Interviewer: The target is the kringle domain of human coagulation factor XII: CYDGRGLSYRGLARTTLSGAPCQPWASEATYRNVTAEQARNWGLGGHAFCRNPDNDIRPWCFVLNRDRLSWEYCDLAQC

The starting antibody Fv, numbered sequentially along its heavy (H:) and light (L:) chains, is: VH: QITLKESGPTLVKPTQTLTLTCTFSGFSLDNGYFEISWIRQPPGKALEWLASIDDQDNKLYNPSLKSRLTVTKDTSKNQVVLTMTNMDPVDTATYYCARRDRKSFDYWGQGTLVTVSS VL: DIQMTQSPSSLSTSVGDRVTITCRASQDILPFLAWYQQKPGKAPKLLIYDIDNLQSGVASRFSGSGSGTDFTFTISSLQPEDVATYFCQQNFNTPTTFGQGTKLEIK

Co-folded model of the target and the binder:
């Protein structure tokens, strides 16, 4: 589960509410590179786990929708 | 029906502090869907995001203005308040409050023109 | 900060014409681009989010496309009520930033 808006969430959830698999944060299609500050402040990195790097209402991730990049909220309950 | 409305002074003098209130209805800040943002538009220029506050009292400020801005809320009154110190004529703008839905601003107030002039 | 540059700054065209407005970001912002319409004396209205998704209640003549740093807003057949300033917004990085706008008029 995540606390608040999940700004501090560092768990291993990687599937969205629609069942889509999360895409990596550090890939050519997404942020491409994750800075040390993004890793420290938002828990981003070379993984595809759900995070909240932009103060959205809950953790989310990038997804592919018909081979086009999009985003969705994660299948992850609030504590 | 979702509405937002800005209120406060329309004329301030240089160096004074501006205080604006956003009063909204049709949603509440106590159920986790909401971020209210302040955005200004100088005459004939681009919109500039100023500050945001959410239901968890997380606050974000435009780094270029952070030392001058304070945002607070009163969830019992459905109000968000912006305070901007040391006003200058270049701060003359229409000030909007808006609700952020996910990554964009889906509902806006009508805006209030604030003129900074001696 | 990510700079958003729109082209053209103004446009005058005829009812029924196809209108194209472009927005260029100073870095890759996919997928976090939105388009807004602002009529004189009115607040902005969200038209398109996530590059090409129409906001509820928005007419189907409006569309968006693009990738990376280059984005396009299109009105397929200009209507008289479409006279407004149009601008893009990135929400990829803080602070969120807006294009300077394109003023659209009927000649």
């Amino acid at each position: 589960c995540y606390d608040g808006r999940g700004l501090s969430y560092r768990g291993l959830a990687r599937t969205t509410l629609s069942g889509a698999p999360c895409q990596p944060w550090a890939s050519e299609a997404t942020y491409r590179n994750v800075t040390a500050e993004q890793a420290r402040n938002w828990g981003l990195g070379g993984h595809a786990f759900c995070r909240n790097p932009d103060n959205d209402i809950r953790p989310w991730c990038f997804v592919l929708n018909r081979d086009r990049l999009s985003w969705e909220y994660c299948d992850l309950a609030q504590c | 029906q979702i509405t937002l409305k800005e209120s406060g002074p329309t004329l301030v003098k240089p160096t004074q502090t501006l205080t604006l209130t956003c009063t909204f209805s049709g949603f509440s800040l106590d159920n986790g869907y909401f971020e209210i943002s302040w955005i200004r538009q100088p005459p004939g220029k681009a919109l500039e995001w100023l500050a945001s506050i959410d239901d968890q009292d997380n606050k974000l400020y435009n780094p270029s203005l952070k030392s001058r801005l304070t945002v607070t809320k009163d969830t019992s009154k459905n109000q968000v308040v912006l305070t901007m110190t040391n006003m200058d004529p270049v701060d003359t703008a229409t000030y909007y409050c808006a609700r952020r839905d996910r990554k964009s601003f889906d509902y806006w107030g009508q805006g209030t023109l604030v003129t900074v002039s001696s | 900060d990510i700079q958003m540059t729109q082209s053209p700054s103004s446009l005058s065209t005829s009812v029924g014409d196809r209108v194209t407005i472009t927005c260029r970001a100073s870095q890759d912002i996919l997928p976090f681009l939105a388009w807004y319409q602002q009529k004189p004396g009115k607040a902005p209205k969200l038209l398109i989010y996530d590059i090409d998704n129409l906001q509820s209640g928005v007419a189907s003549r409006f569309s968006g496309s693009g990738s990376g740093t280059d984005f396009t807003f299109t009105i397929s057949s200009l209507q008289p009520e479409d006279v407004a300033t149009y601008f893009c917004q990135q929400n990829f990085n803080t602070p969120t930033t807006f294009g300077q706008g394109t003023k659209l008029e009927i000649k």

Designer: Every structure and binding effect here is inferred by computation, not observed in an experiment.

Interviewer: What do H:D54Q and H:N58S do?

Designer: Computed binding goes up, and this design becomes the incumbent. The starting antibody has no reliable placement on the target. Now H:S58 hydrogen-bonds to target R5, while H:Q54 grazes R5 and I57. Either substitution could be responsible.

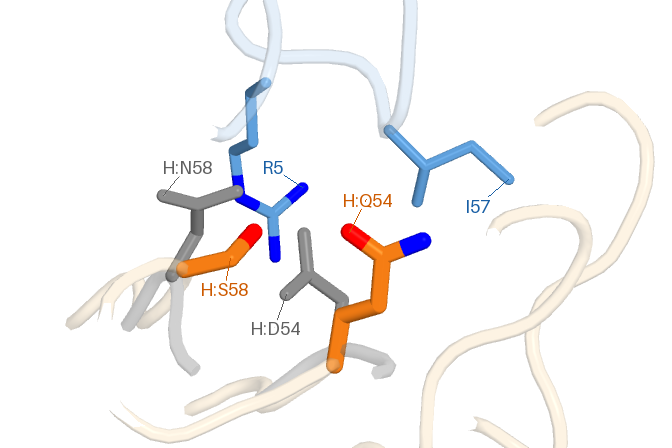
H:N58S and H:D54Q near target R5 and I57, with the old binder overlaid on the new pose; old side chains are gray, new ones orange and target residues blue. Dashes in these pictures mark polar contacts in a single prediction; some don't hold up in repeat predictions, and the text doesn't count them.

Interviewer: What about adding H:S58D, L:L30I, L:F92Q and L:T94S?

Designer: They are predicted to destabilize the complex severely. In the incumbent, H:S58 bonds to target R5, L:L30 and L:F92 lie against Y31, and L:T94 hydrogen-bonds to the backbone of target D54. The new design has no dependable pose, so I cannot tell which contact matters.

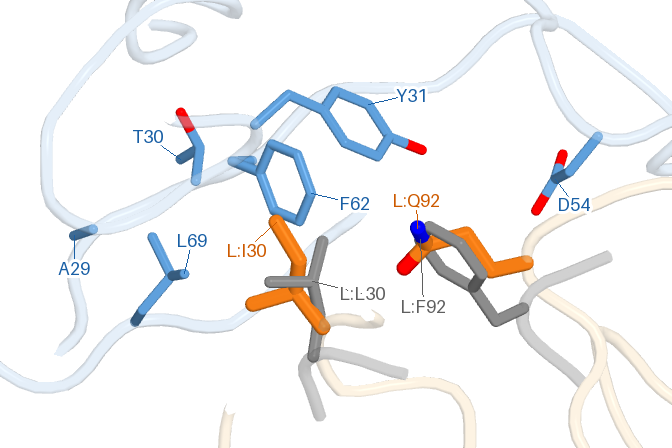
L:L30I and L:F92Q beside target T30, Y31, D54 and F62.

Interviewer: And H:Y33F with H:L60V?

Designer: Computed binding is about level, so the incumbent stays. The ring at H:33 shifts from target R58 to L17, and the smaller H:V60 still rests against R5 and N55. Elsewhere, a hydrogen bond gained at the target N55 backbone may offset one lost at W71.

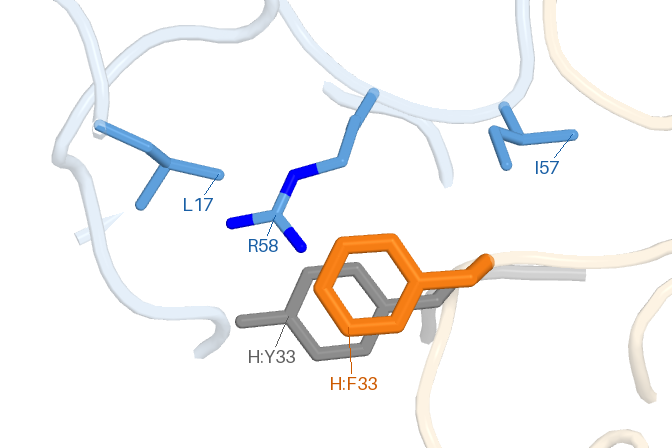
H:Y33F with target L17, I57 and R58.

Interviewer: How do H:F34Y, H:E35G, L:L30V and L:N91S fare?

Designer: Computed binding falls sharply. Glycine removes the H:E35 carboxylate that pairs with target R5, and valine shortens a side chain that meets T30, Y31 and F62. H:F34 and L:N91 make only marginal contact to begin with. Without a credible new pose, the cause stays open.

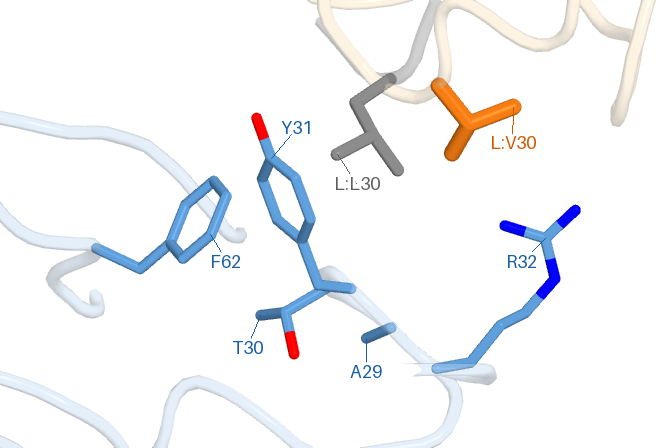
L:L30V near target T30, Y31 and F62.

Interviewer: Suppose we combine H:Y33F, H:S58E, L:L30T and L:T94S?

Designer: That is predicted to diminish binding greatly, leaving no trustworthy pose. Threonine puts a polar group where L:L30 meets the target's Y31 and F62 rings, and the side chains bonding to R5 and the D54 backbone change too. Any of these could contribute.

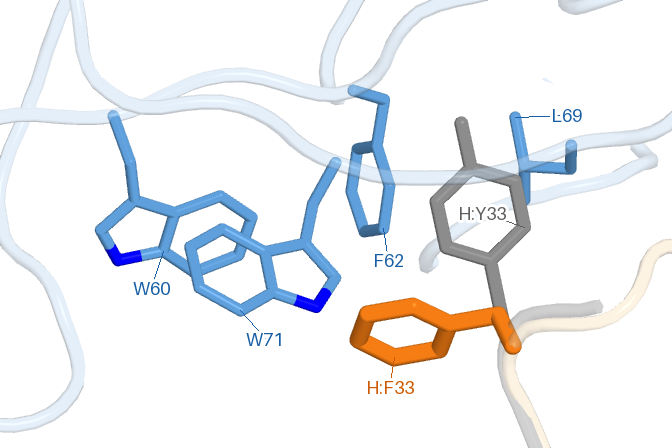
H:Y33F, with the old binder overlaid on the new pose and target W60, F62, L69 and W71 drawn.

Interviewer: What if we take just L:L30I and L:F92Q?

Designer: Computed binding hardly moves, and the pair is not kept. Both new residues still meet target Y31, and L:I30 retains F62 while losing T30. The earlier collapse involving this pair therefore seems to require H:S58D, L:T94S or both.

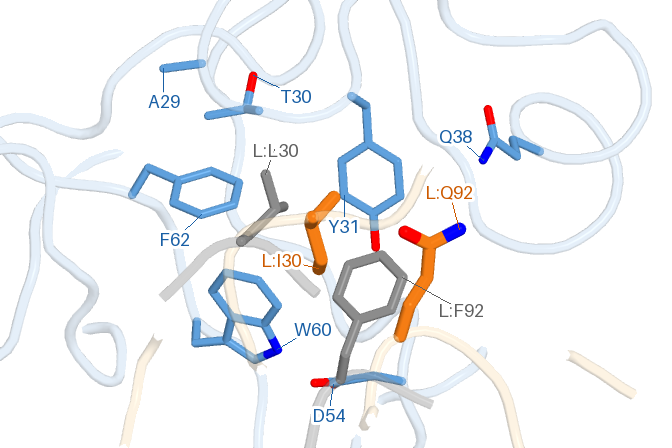
L:L30I and L:F92Q among target T30, Y31, W60 and F62.

Interviewer: What happens with H:F34M and L:F32L?

Designer: Computed binding probably goes down. Position H:34 only brushes target I57 either way. L:F32, however, sits against the target's aromatic cluster of W60, F62 and W71, whereas leucine reaches only W60. A broad ring may cover that surface better.

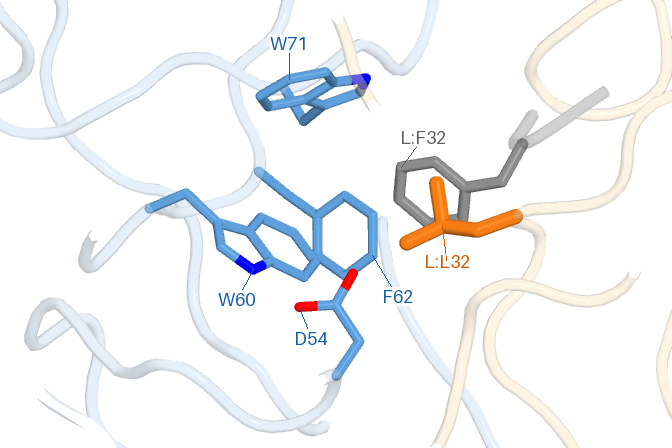
L:F32L with target D54, W60, F62 and W71.

Interviewer: And H:Q54Y together with H:K103V?

Designer: The prediction is a much less stable complex, with no reliable pose. H:Q54 has little contact to lose, but H:K103 forms salt bridges with target D54 and D56 and lies against W71. Valine has neither the charge nor the reach, making it the likelier cause.

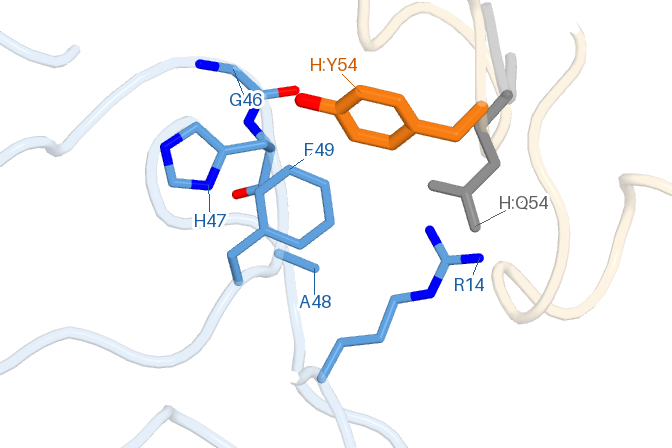
H:Q54Y, with the old binder overlaid on the new pose and target R14, H47 and F49 drawn.

Interviewer: What comes of H:Q54F, H:S58D, L:L30I and L:P31F?

Designer: They are predicted to boost binding, and all four pass into the new incumbent. Where L:P31 only skims target F62, phenylalanine lies against F62, L69, S70 and W71. H:F54 settles onto I57, and H:D58 replaces the hydrogen bond to R5 with a salt bridge. L:I30 holds T30 and Y31 but loses F62. Wider hydrophobic coverage and charge pairing are both plausible reasons, though neither is isolated.

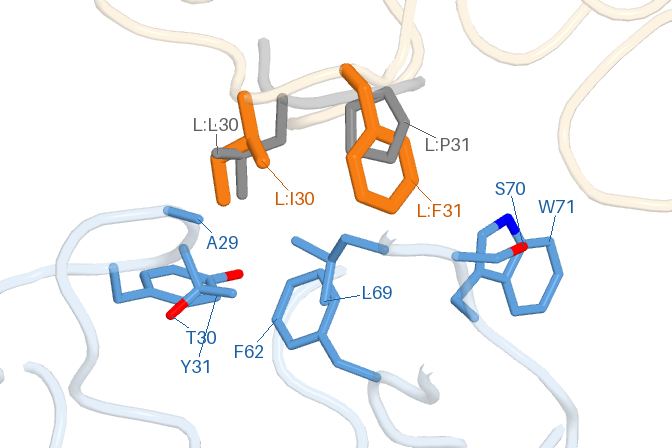
L:L30I and L:P31F with target T30, Y31, F62, L69, S70 and W71.

Interviewer: From there, what do H:L60S and L:T94S do?

Designer: Computed binding goes down. H:L60 rests against target R5 and N55, which serine scarcely reaches. L:T94 hydrogen-bonds to N55 in this incumbent, and serine loses that bond despite keeping a hydroxyl. Trimming both side chains seems to loosen the fit here.

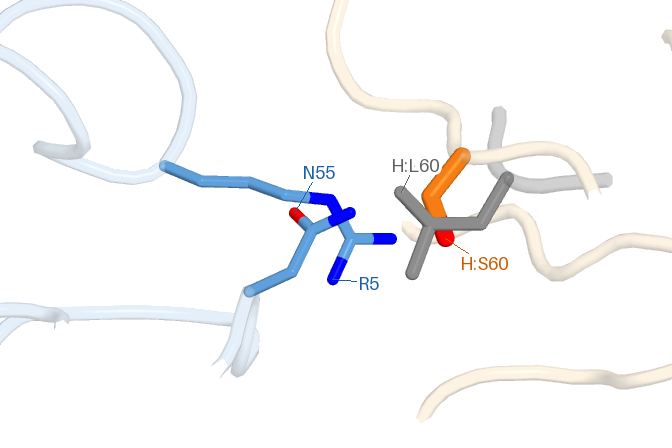
H:L60S beside target R5 and N55.

Interviewer: How about L:I30K and L:D52S?

Designer: This design is predicted to destabilize the complex badly, and its placement is uncertain. Lysine brings a charge to where L:I30 contacts target T30 and Y31, not far from the positive R32. Serine removes the acid that pairs L:D52 with target R68. Either could be costly.

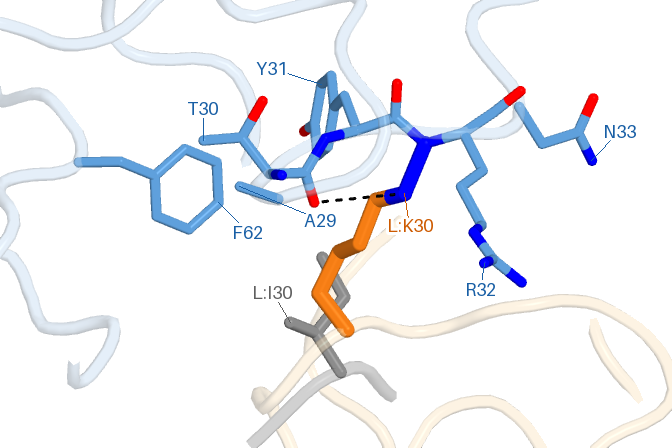
L:I30K near target T30, Y31, R32 and F62.

Interviewer: And H:L60T with L:F92G?

Designer: Predicted binding is essentially unchanged, so the incumbent stands. H:T60 keeps target R5 but loses N55, as does the hydrogen bond from L:T94. Glycine gives up most of the contact with Y31, while L:I30 gains F62. The ring at L:92 appears dispensable.

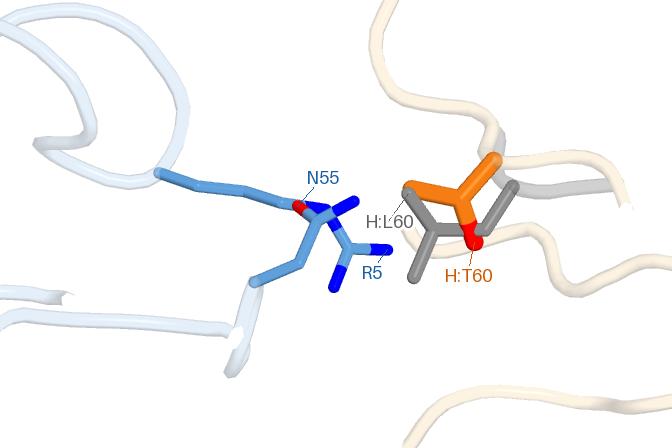
H:L60T beside target R5 and N55.

Interviewer: What is the effect of H:Y33E and H:Q56N?

Designer: Computed binding rises greatly, making this the incumbent. The contacts do not explain so large a gain. H:Y33 grazes target I57 and R58, and glutamate grazes only I57. H:56 trades a faint contact with Q78 for faint ones with G4 and R5. H:F54 does gain R5, but H:L60 loses it, and H:E35 gives up its R5 salt bridge and ends up near the similarly charged target D56.

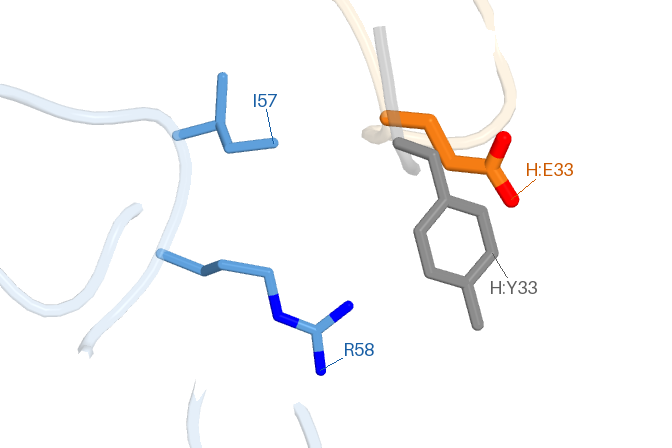
H:Y33E with target I57 and R58.

Interviewer: What about H:F34W and H:K103H?

Designer: They are predicted to diminish binding steeply, with no convincing pose. Histidine is shorter than lysine and mostly neutral, so it probably cannot sustain the salt bridges to target D54 and D56. Tryptophan also adds bulk where H:F34 just reaches I57, so it may share the blame.

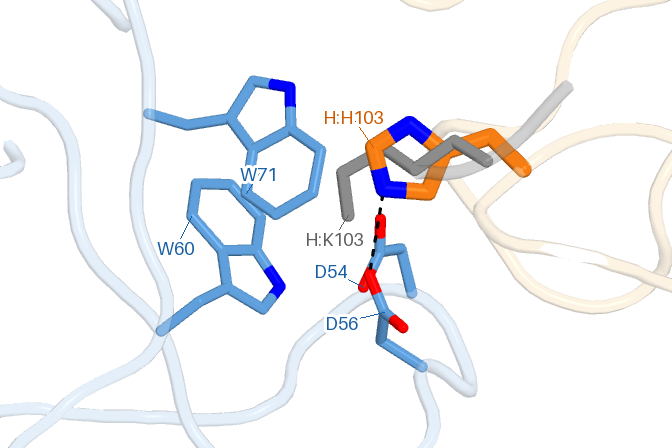
H:K103H among target D54, D56, W60 and W71.

Interviewer: And H:D58Q with H:K103R?

Designer: Computed binding drops a long way, and no pose is dependable. Glutamine removes the charge that pairs H:D58 with target R5. Arginine stays positive, but its broad head may not fit where lysine sits among D54, D56, W60 and W71. These effects cannot be separated.

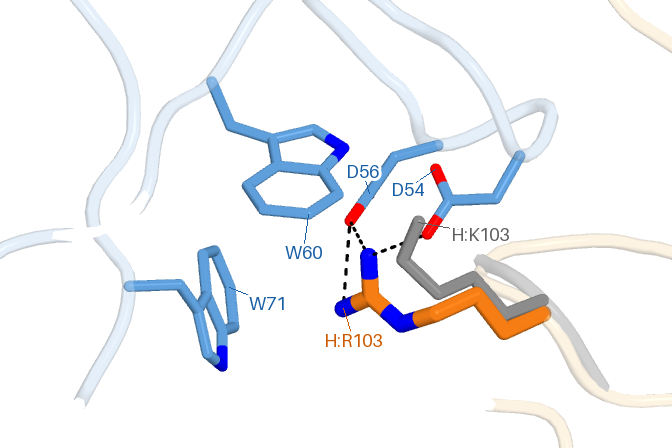
H:K103R, with the old binder overlaid on the new pose and target D54, D56, W60 and W71 drawn.

Interviewer: How do H:F54D and L:F92H turn out?

Designer: The pair is predicted to destabilize the complex. L:H92 still meets target Y31, as phenylalanine does. H:D54 exchanges the ring's packing against R5 and I57 for a salt bridge to R5. H:E35 also pairs with R5 again, but H:D58 no longer does. Extra acid around this arginine seems a poor trade for the ring.

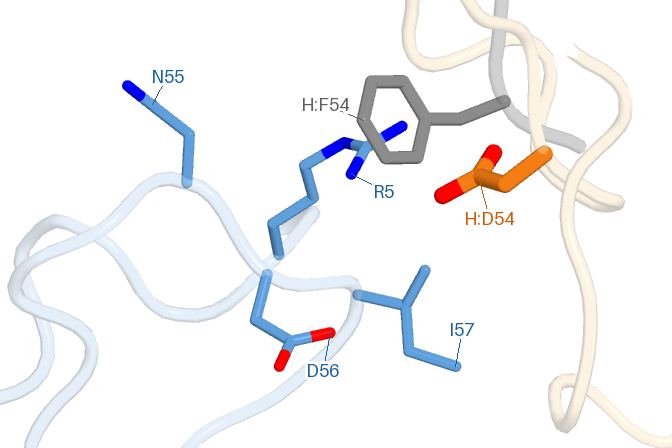
H:F54D near target R5, N55, D56 and I57.

Interviewer: Which design is best overall?

Designer: The one carrying H:Y33E, H:D54F, H:Q56N, H:N58D, L:L30I and L:P31F relative to the start. Its computed binding is far higher, and its interface is confidently modelled: VH: QITLKESGPTLVKPTQTLTLTCTFSGFSLDNGEFEISWIRQPPGKALEWLASIFDNDDKLYNPSLKSRLTVTKDTSKNQVVLTMTNMDPVDTATYYCARRDRKSFDYWGQGTLVTVSS VL: DIQMTQSPSSLSTSVGDRVTITCRASQDIIFFLAWYQQKPGKAPKLLIYDIDNLQSGVASRFSGSGSGTDFTFTISSLQPEDVATYFCQQNFNTPTTFGQGTKLEIK

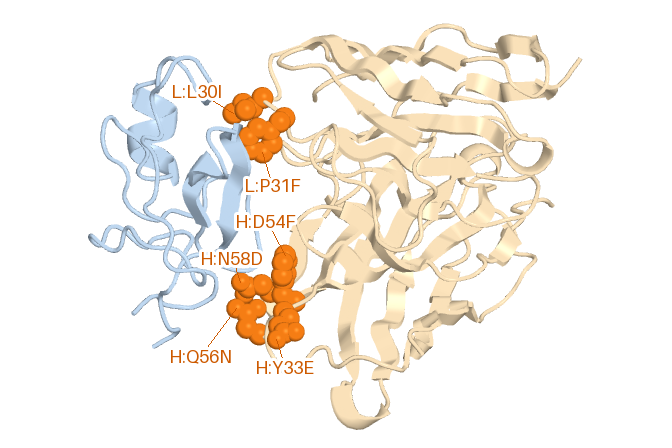
The whole final complex, with the target pale blue, the binder pale orange and side chains that differ from the start as orange spheres.

Interviewer: What does this target want from a binder?

Designer: The predictions favor lysine at H:103, with its charge against target D54 and D56 and its side chain along W60 and W71. They also favor aromatic rings at L:31 and L:32 over the surface around F62 and W71, and leucine or isoleucine at L:30 against Y31.

Around target R5, they prefer phenylalanine at H:54, which also covers I57, and aspartate at H:58. The acids L:D28 and L:D52 pair with target R32 and R68. H:E33 and H:N56 are favored together, for unclear reasons, while L:92 is tolerant and H:60 accepts valine or threonine.

The predictions argue against replacing H:K103, making L:30 polar or charged, putting serine at H:60 or L:94, and removing the ring at H:54 or, less certainly, L:32. Each of those substitutions comes with others, so the individual warnings remain inferences.